# Point mutations in a minibinder against a DUF6378 domain-containing protein

The target is a DUF6378 domain-containing protein from Pseudomonadota.

Target sequence: MTRSAILDRAAQVLDARAETYGPAAASFTAVAARWSLTLGRTITPAEVVLCMIDLKMVRFAHDPHHRDSLVDVIGYAALLPEVQS

Starting binder sequence: SLEELLEKMKSAFEKAIANPEEQDDLIVEAFKNFADVRTAVALSGSPEDKKAFKDVLQEIIDLLEEAGLDEYAAVLKVYRNN

The predicted pose of the binder on its target:
């Protein structure tokens, strides 16, 4: 998978997620609210994104030839500034 | 040792940068090494190990940006900043 193809797929994944789940900020806000209840302390939407990046990196380390994990990491990294306000 | 892991990670990124025709496959290996070092640092829990990791990340970020590989640098910046 070329660098250009990775970027195009990351953009496509972001668009598909927005269509399915709504704007990324709203989706991660909802997840953060759920995780805050589960963990008994405040979890921010930015922390949700960071945890998702870690999850994808762990999967990537286990199977580096499954390049969808790297695509996801690049997509989440691009979203992080949008939720860090 | 963490020092050996950090050198292996840095060398993997340098190799990917230096070899444009093989870069797409070599960058996968570099990110594999990066993921392994991140795990080792997280399991260590050592502030000194975390700082050493971030310092090497900054060196790699600079190299990636000089090579125009900003999207790969952006991933490393997440971990440098956090």
């Amino acid at each position: 998978m070329t660098r250009s193809a990775i970027l195009d797929r990351a953009a496509q994944v972001l668009d598909a997620r927005a269509e399915t789940y709504g704007p990324a900020a709203a989706s991660f806000t909802a997840v953060a609210a759920r995780w805050s209840l589960t963990l008994g302390r405040t979890i921010t939407p930015a922390e949700v994104v960071l945890c998702m990046i870690d999850l994808k990196m762990v999967r990537f380390a286990h199977d580096p030839h499954h390049r969808d994990s790297l695509v996801d990491v690049i997509g989440y990294a691009a979203l992080l500034p949008e939720v860090q306000s | 040792s963490l020092e050996e892991l950090l050198e292996k990670m840095k060398s993997a990124f340098e190799k990917a940068i230096a070899n444009p025709e093989e870069q797409d496959d070599l960058i996968v290996e570099a990110f594999k090494n990066f993921a392994d070092v991140r795990t080792a640092v997280a399991l260590s829990g050592s502030p000194e190990d975390k700082k050493a990791f971030k310092d090497v990340l900054q060196e790699i970020i600079d190299l990636l940006e000089e090579a125009g590989l900003d999207e790969y640098a952006a991933v490393l910046k997440v971990y440098r900043n956090n």

All structures and binding changes here are computed predictions, not laboratory measurements.

## Mutant 1: valine 28 to aspartate

Changing binder valine 28 to aspartate, in helix 2, is predicted to be tolerated. Val28 rests against target Phe60, Pro64 and Arg67. The aspartate gives up Pro64 and forms a salt bridge with Arg67, but binder Asp25 loses its own bridge to that arginine. Trading one ion pair for another may explain the lack of gain. The starting sequence remains the best design so far.

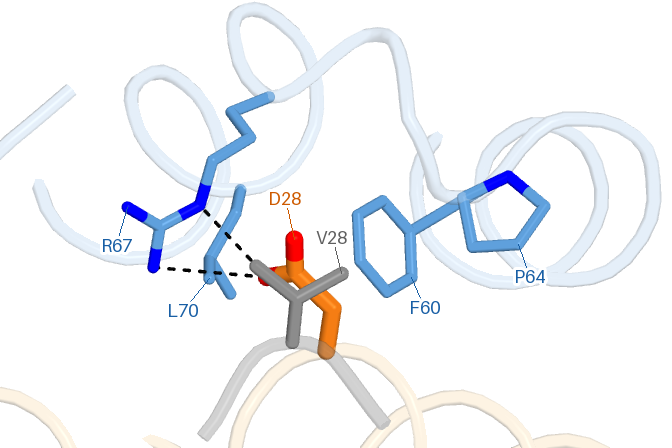
Valine 28 to aspartate, with the old side chain in gray, the new one in orange, and target Phe60, Pro64, Arg67 and Leu70 in blue. Here and below, any dashes link polar atoms that lie close in one sampled model; the text follows the consensus of the predictions, so the two can differ.

## Mutant 2: phenylalanine 31 to serine

Phenylalanine 31 to serine, also in helix 2, is predicted to weaken binding severely. The binder's phenyl ring lies against target Phe60 and Leu70, and a small polar side chain probably cannot cover this hydrophobic patch. The mutant yields no reliable complex and is dropped.

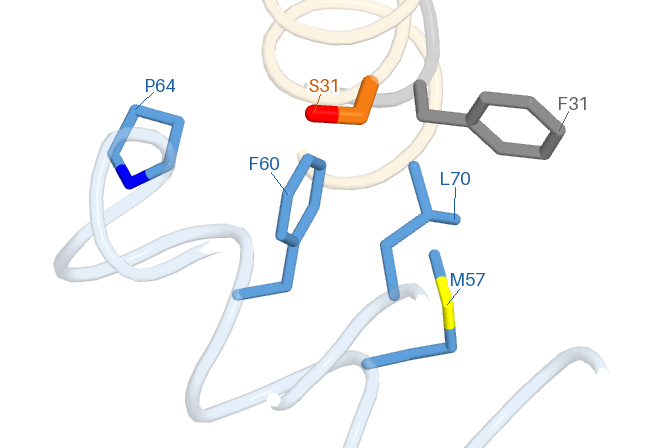
Phenylalanine 31 to serine, overlaid on the earlier pose, with target Met57, Phe60, Pro64 and Leu70.

## Mutant 3: phenylalanine 31 to arginine

Phenylalanine 31 to arginine is expected to reduce affinity sharply. The binder's placement becomes uncertain, so new contacts cannot be read. Arginine has ample length, but its charge is likely a poor partner for target Phe60 and Leu70.

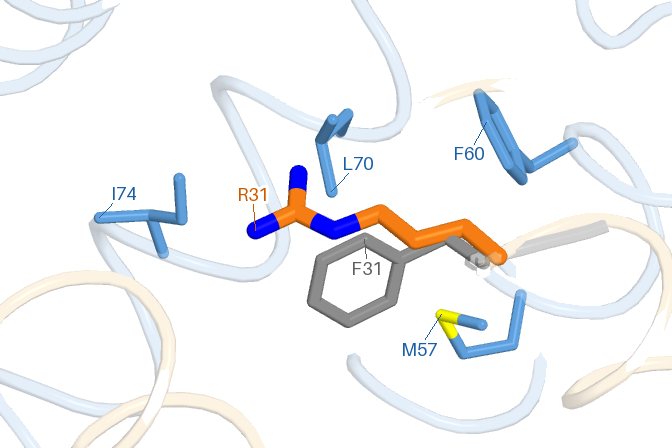
Phenylalanine 31 to arginine, overlaid on the earlier pose, with target Met57, Phe60, Leu70 and Ile74.

## Mutant 4: phenylalanine 31 to leucine

Predicted binding is essentially unchanged by phenylalanine 31 to leucine. Leucine keeps the contacts with target Phe60 and Leu70, suggesting that hydrophobic bulk can serve here without an aromatic ring. Binder Ala35 loses touch with target Ala61. With nothing gained, Phe31 stays.

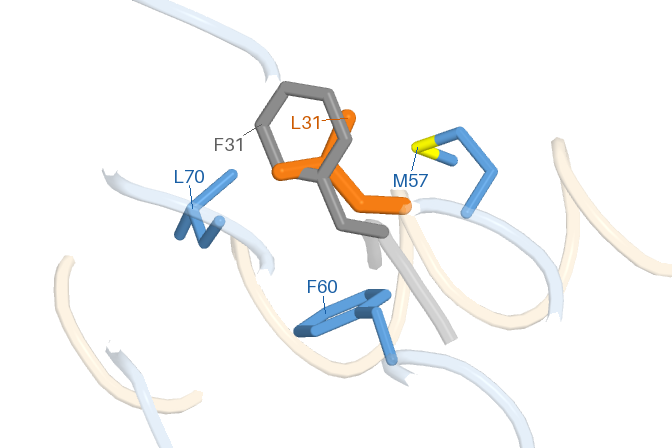
Phenylalanine 31 to leucine beside target Met57, Phe60 and Leu70.

## Mutant 5: phenylalanine 31 to isoleucine

Phenylalanine 31 to isoleucine is predicted to be highly damaging, and no dependable binding geometry emerges. Since its isomer leucine is tolerated, shape appears to matter along with hydrophobicity. Isoleucine branches next to the backbone, which may crowd the helix or keep its bulk from reaching target Phe60 and Leu70.

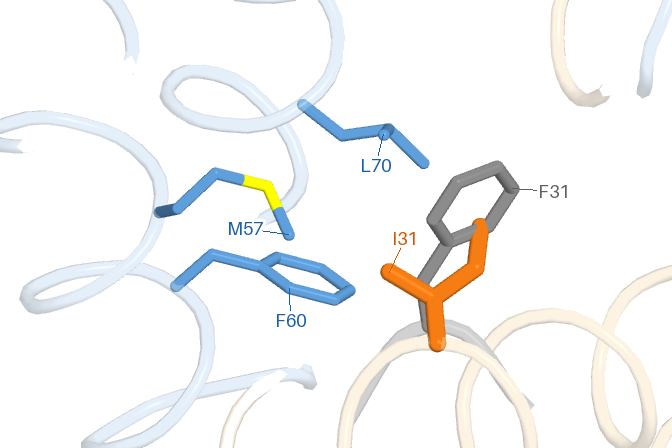
Phenylalanine 31 to isoleucine beside target Met57, Phe60 and Leu70.

## Mutant 6: aspartate 24 to histidine

Aspartate 24 to histidine, in binder helix 2, is predicted to weaken binding. Asp24 lies against Met1 and Thr2 at the target's N terminus and hydrogen bonds to the backbone of target Arg3. Histidine touches target Met1 and Ile6 but lacks that bond, and binder Val28 loses contact with target Pro64 and Arg67. These losses seem to outweigh new packing by binder Val78 and Tyr79 against target Leu50 and Asp54.

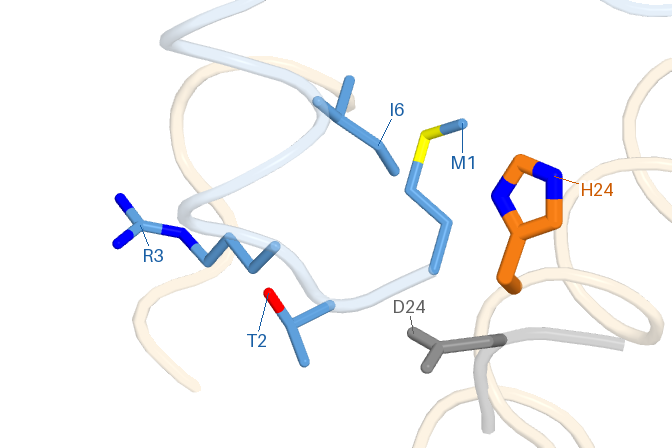
Aspartate 24 to histidine near target Met1, Thr2, Arg3 and Ile6.

## Mutant 7: valine 75 to phenylalanine

In binder helix 4, valine 75 to phenylalanine is predicted to be tolerated. Valine meets target Val73 and Ile74. The ring keeps Val73, leaves Ile74 and extends to target Ile53, Met57 and Ala77, while binder Asp24 changes hydrogen bond partners. This hydrophobic surface apparently has room for a larger residue, but the wider contact brings no predicted benefit, and Val75 is retained.

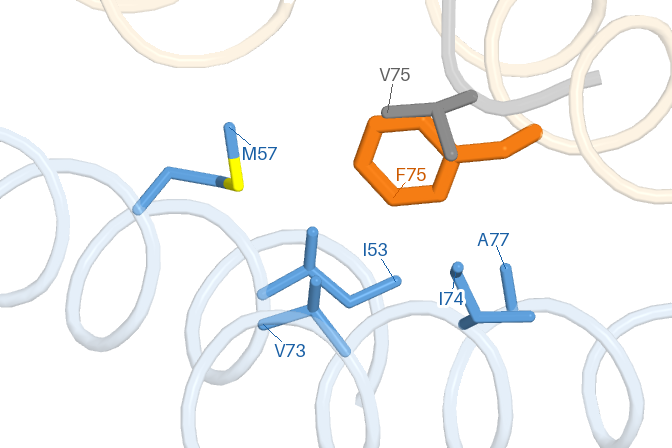
Valine 75 to phenylalanine among target Ile53, Met57, Val73, Ile74 and Ala77.

## Mutant 8: phenylalanine 31 to proline

A large drop in affinity is expected from phenylalanine 31 to proline. The binder cannot be placed with confidence. Proline removes the ring that covers target Phe60 and Leu70 and, having no backbone amide hydrogen, may also distort helix 2.

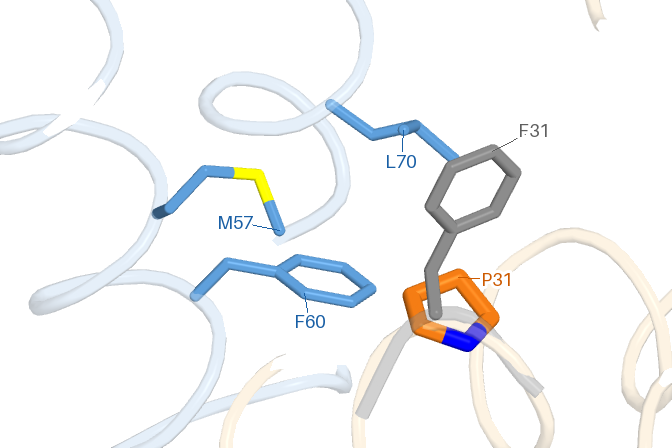
Phenylalanine 31 to proline, overlaid on the earlier pose, with target Met57, Phe60 and Leu70.

## Mutant 9: aspartate 24 to lysine

Aspartate 24 to lysine is expected to reduce affinity. Lysine preserves the packing against target Met1 and Thr2, but the hydrogen bond to the Arg3 backbone disappears. Unlike a carboxylate, its charged amine cannot accept a bond from a backbone amide. Together with the histidine result, this suggests that the bond contributes.

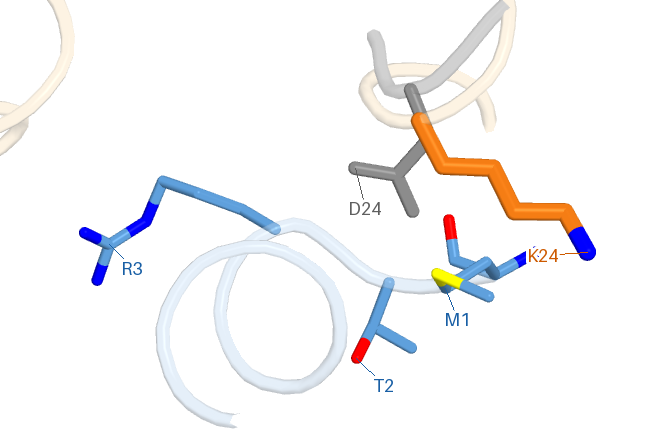
Aspartate 24 to lysine near target Met1, Thr2 and Arg3.

## Mutant 10: aspartate 24 to tryptophan

Aspartate 24 to tryptophan is predicted to be neutral. It too gives up the backbone hydrogen bond, but the indole spreads across target Met1, Ile6, Arg67 and Leu70. This broader packing may repay the loss in a way that histidine and lysine do not. The best design so far keeps Asp24.

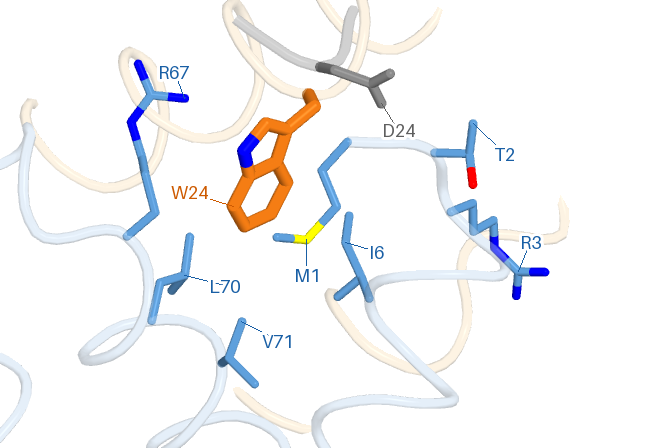
Aspartate 24 to tryptophan with target Met1, Thr2, Arg3, Ile6, Arg67, Leu70 and Val71.

## Mutant 11: valine 75 to tryptophan

Valine 75 to tryptophan is predicted to weaken binding greatly, leaving no trustworthy model of the complex. The surface around target Val73 accepts both valine and phenylalanine, so the likeliest reading is that the double ring exceeds the available space.

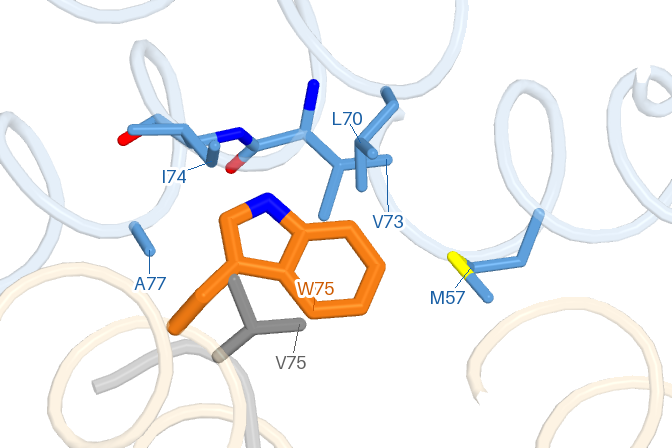
Valine 75 to tryptophan, overlaid on the earlier pose, with target Met57, Leu70, Val73, Ile74 and Ala77.

## Mutant 12: tyrosine 72 to aspartate

Tyrosine 72 to aspartate, in binder helix 4, is predicted to be very damaging. Tyr72 sits against target Arg3 and Ile74. Although an acid could in principle pair with the arginine, the mutant has no well-defined binding mode. Aspartate is probably too short and polar to replace the ring against Ile74.

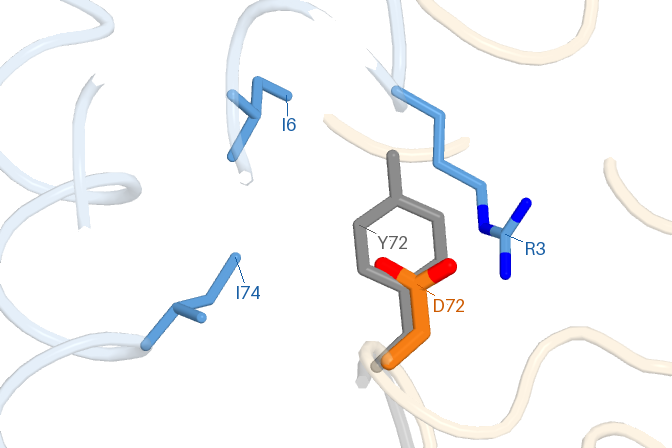
Tyrosine 72 to aspartate, overlaid on the earlier pose, with target Arg3, Ile6 and Ile74.

## Mutant 13: tyrosine 72 to glutamine

With tyrosine 72 to glutamine, expected affinity again falls steeply, and the new contacts are too uncertain to interpret. Glutamine is neutral and longer than aspartate, so negative charge alone is unlikely to explain the previous result. Both lack the broad ring that tyrosine presents to target Arg3 and Ile74.

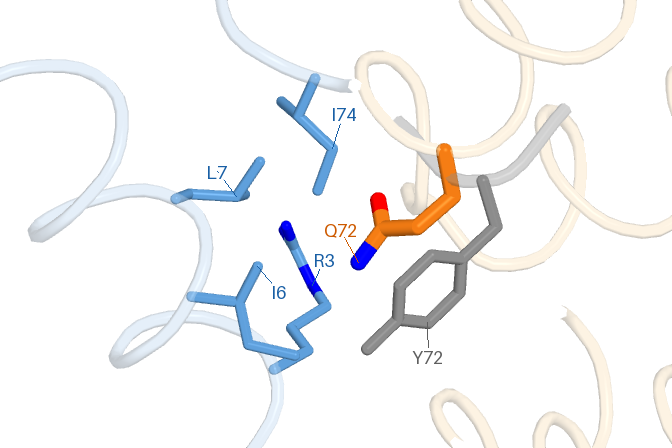
Tyrosine 72 to glutamine near target Arg3, Ile6, Leu7 and Ile74.

## Mutant 14: tyrosine 72 to arginine

Tyrosine 72 to arginine is predicted to weaken binding drastically. No convincing complex results. Repulsion from target Arg3 may play a part, but acidic, neutral and basic replacements all fare badly, which points to lost ring packing as the shared cause.

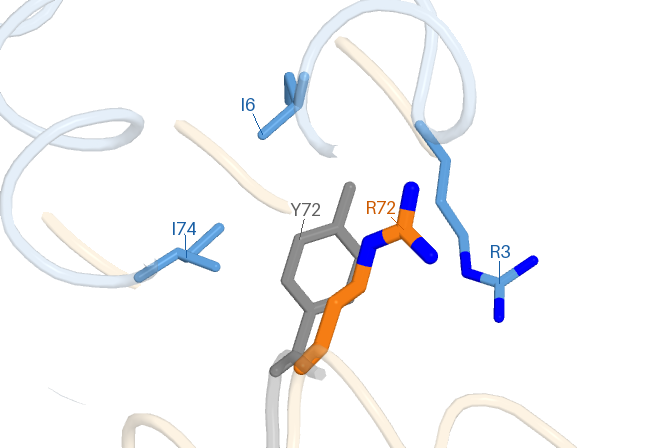
Tyrosine 72 to arginine, overlaid on the earlier pose, with target Arg3, Ile6 and Ile74.

## Mutant 15: valine 78 to arginine

Valine 78 to arginine, late in binder helix 4, is expected to reduce affinity markedly. Valine nestles among target Ile53, Ala77 and Leu80, all nonpolar. The mutant's position on the target is unresolved, plausibly because this site cannot accommodate a long, charged side chain.

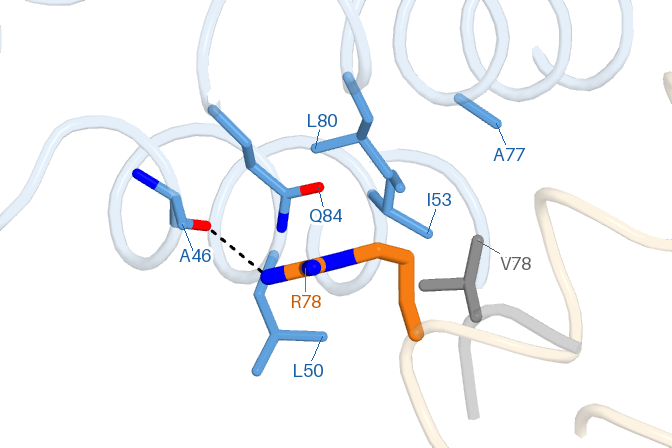
Valine 78 to arginine with target Ala46, Leu50, Ile53, Ala77, Leu80 and Gln84.

## Mutant 16: phenylalanine 31 to lysine

Phenylalanine 31 to lysine is predicted to be severely damaging, and gives no reliable bound structure. As with arginine, a flexible, charged side chain seems unable to replace compact hydrophobic packing against target Phe60 and Leu70. The starting sequence is still the best design so far.

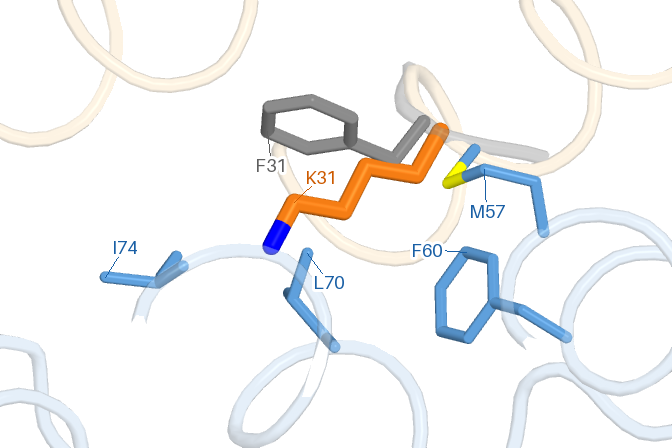
Phenylalanine 31 to lysine, overlaid on the earlier pose, with target Met57, Phe60, Leu70 and Ile74.

## Mutant 17: tyrosine 79 to methionine

Tyrosine 79 to methionine, in binder helix 4, is predicted to strengthen binding greatly. Tyrosine contacts target Ile53 and Met57 and hydrogen bonds to target Asp54, whereas methionine keeps only Ile53. Elsewhere, binder Asp24 exchanges its bond to the target's Arg3 backbone for bonds to Ser4 and the Ala5 backbone.

The contacts alone do not explain the gain, since a similar Asp24 shift accompanies the neutral valine 75 to phenylalanine. A slimmer, more flexible side chain may let the helix settle better. Met79 is carried forward in the new best design so far.

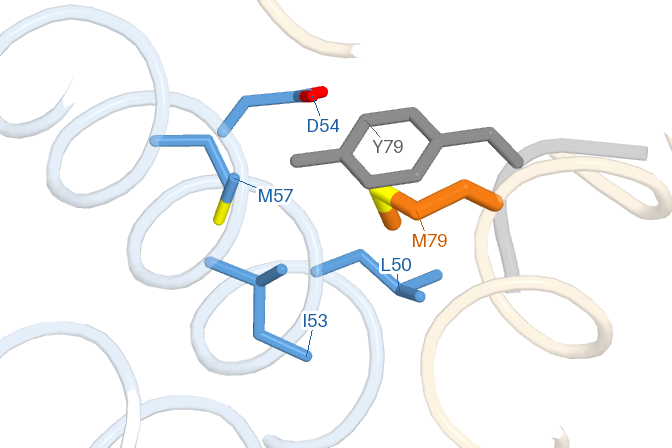
Tyrosine 79 to methionine beside target Leu50, Ile53, Asp54 and Met57.

## Mutant 18: aspartate 25 to glutamate

Made in the Met79 design, aspartate 25 to glutamate is predicted to be tolerated. Asp25, in binder helix 2, forms a salt bridge with target Arg67, while the longer glutamate only grazes it. This ion pair therefore seems to contribute little. The mutation is not kept.

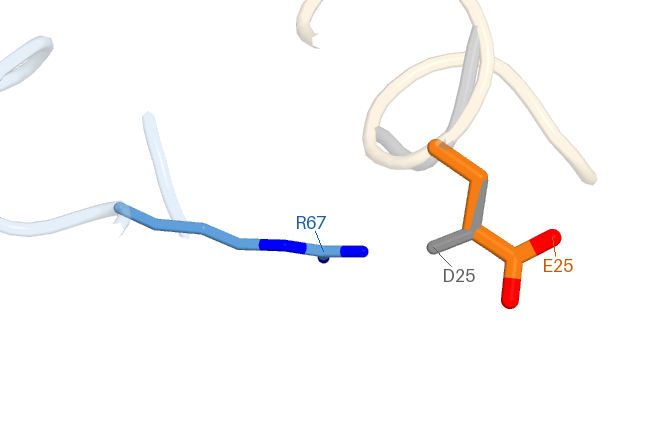
Aspartate 25 to glutamate beside target Arg67.

## Mutant 19: phenylalanine 34 to leucine

Phenylalanine 34 to leucine, in helix 2 of the Met79 design, is predicted to be advantageous. Both side chains lean on target Met57. Binder Phe31, Glu71 and Tyr72 lose contacts with target Met57, Ile74 and Ile6, respectively, so the contacts offer no clear reason for the improvement. Leucine may simply fit against Met57 with less crowding. Leu34 is kept.

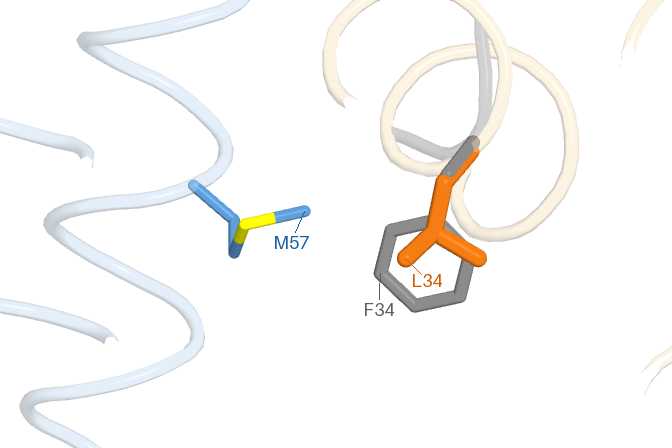
Phenylalanine 34 to leucine beside target Met57.

## The final design

The best design overall combines tyrosine 79 to methionine with phenylalanine 34 to leucine. Its interface is modelled with confidence, and it is predicted to bind far more strongly than the starting design.

Final binder sequence: SLEELLEKMKSAFEKAIANPEEQDDLIVEAFKNLADVRTAVALSGSPEDKKAFKDVLQEIIDLLEEAGLDEYAAVLKVMRNN

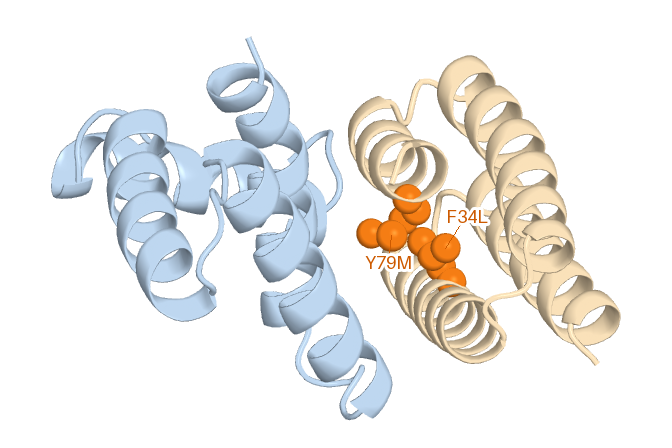
The whole final complex, with the target in pale blue, the binder in pale orange and the side chains that differ from the start as orange spheres.

## What this target wants from a binder

The predictions favor a closely fitted hydrophobic face on binder helices 2 and 4. Position 31 needs phenylalanine or leucine against target Phe60 and Leu70. Position 72 favors keeping its aromatic ring, which in the final design lies against target Leu7 and Ile74. Valine suits position 75, by target Val73 and Ile74, although phenylalanine also fits. Valine likewise suits position 78, by target Ala77 and Leu80.

Near target Ile53 and Met57, the predictions prefer leucine at binder position 34 and methionine at 79 to the original aromatics. Met79 is not among the final design's main contacts, so its benefit may come from removing the tyrosine.

Among polar positions, binder Asp24 hydrogen bonds to the target's N-terminal segment, and of the replacements tried only tryptophan matches it. Binder Asp25 pairs with target Arg67 but appears less critical. Binder Arg38 and Glu71 form salt bridges with target Asp54 and Arg3, though their importance is untested.

The predictions argue against serine, proline, isoleucine or a positive charge at binder position 31, polar or charged substitutes for the ring at 72, tryptophan at 75, arginine at 78, and histidine or lysine at 24. Overall, they favor nonpolar side chains of suitable size and shape over simply adding contacts.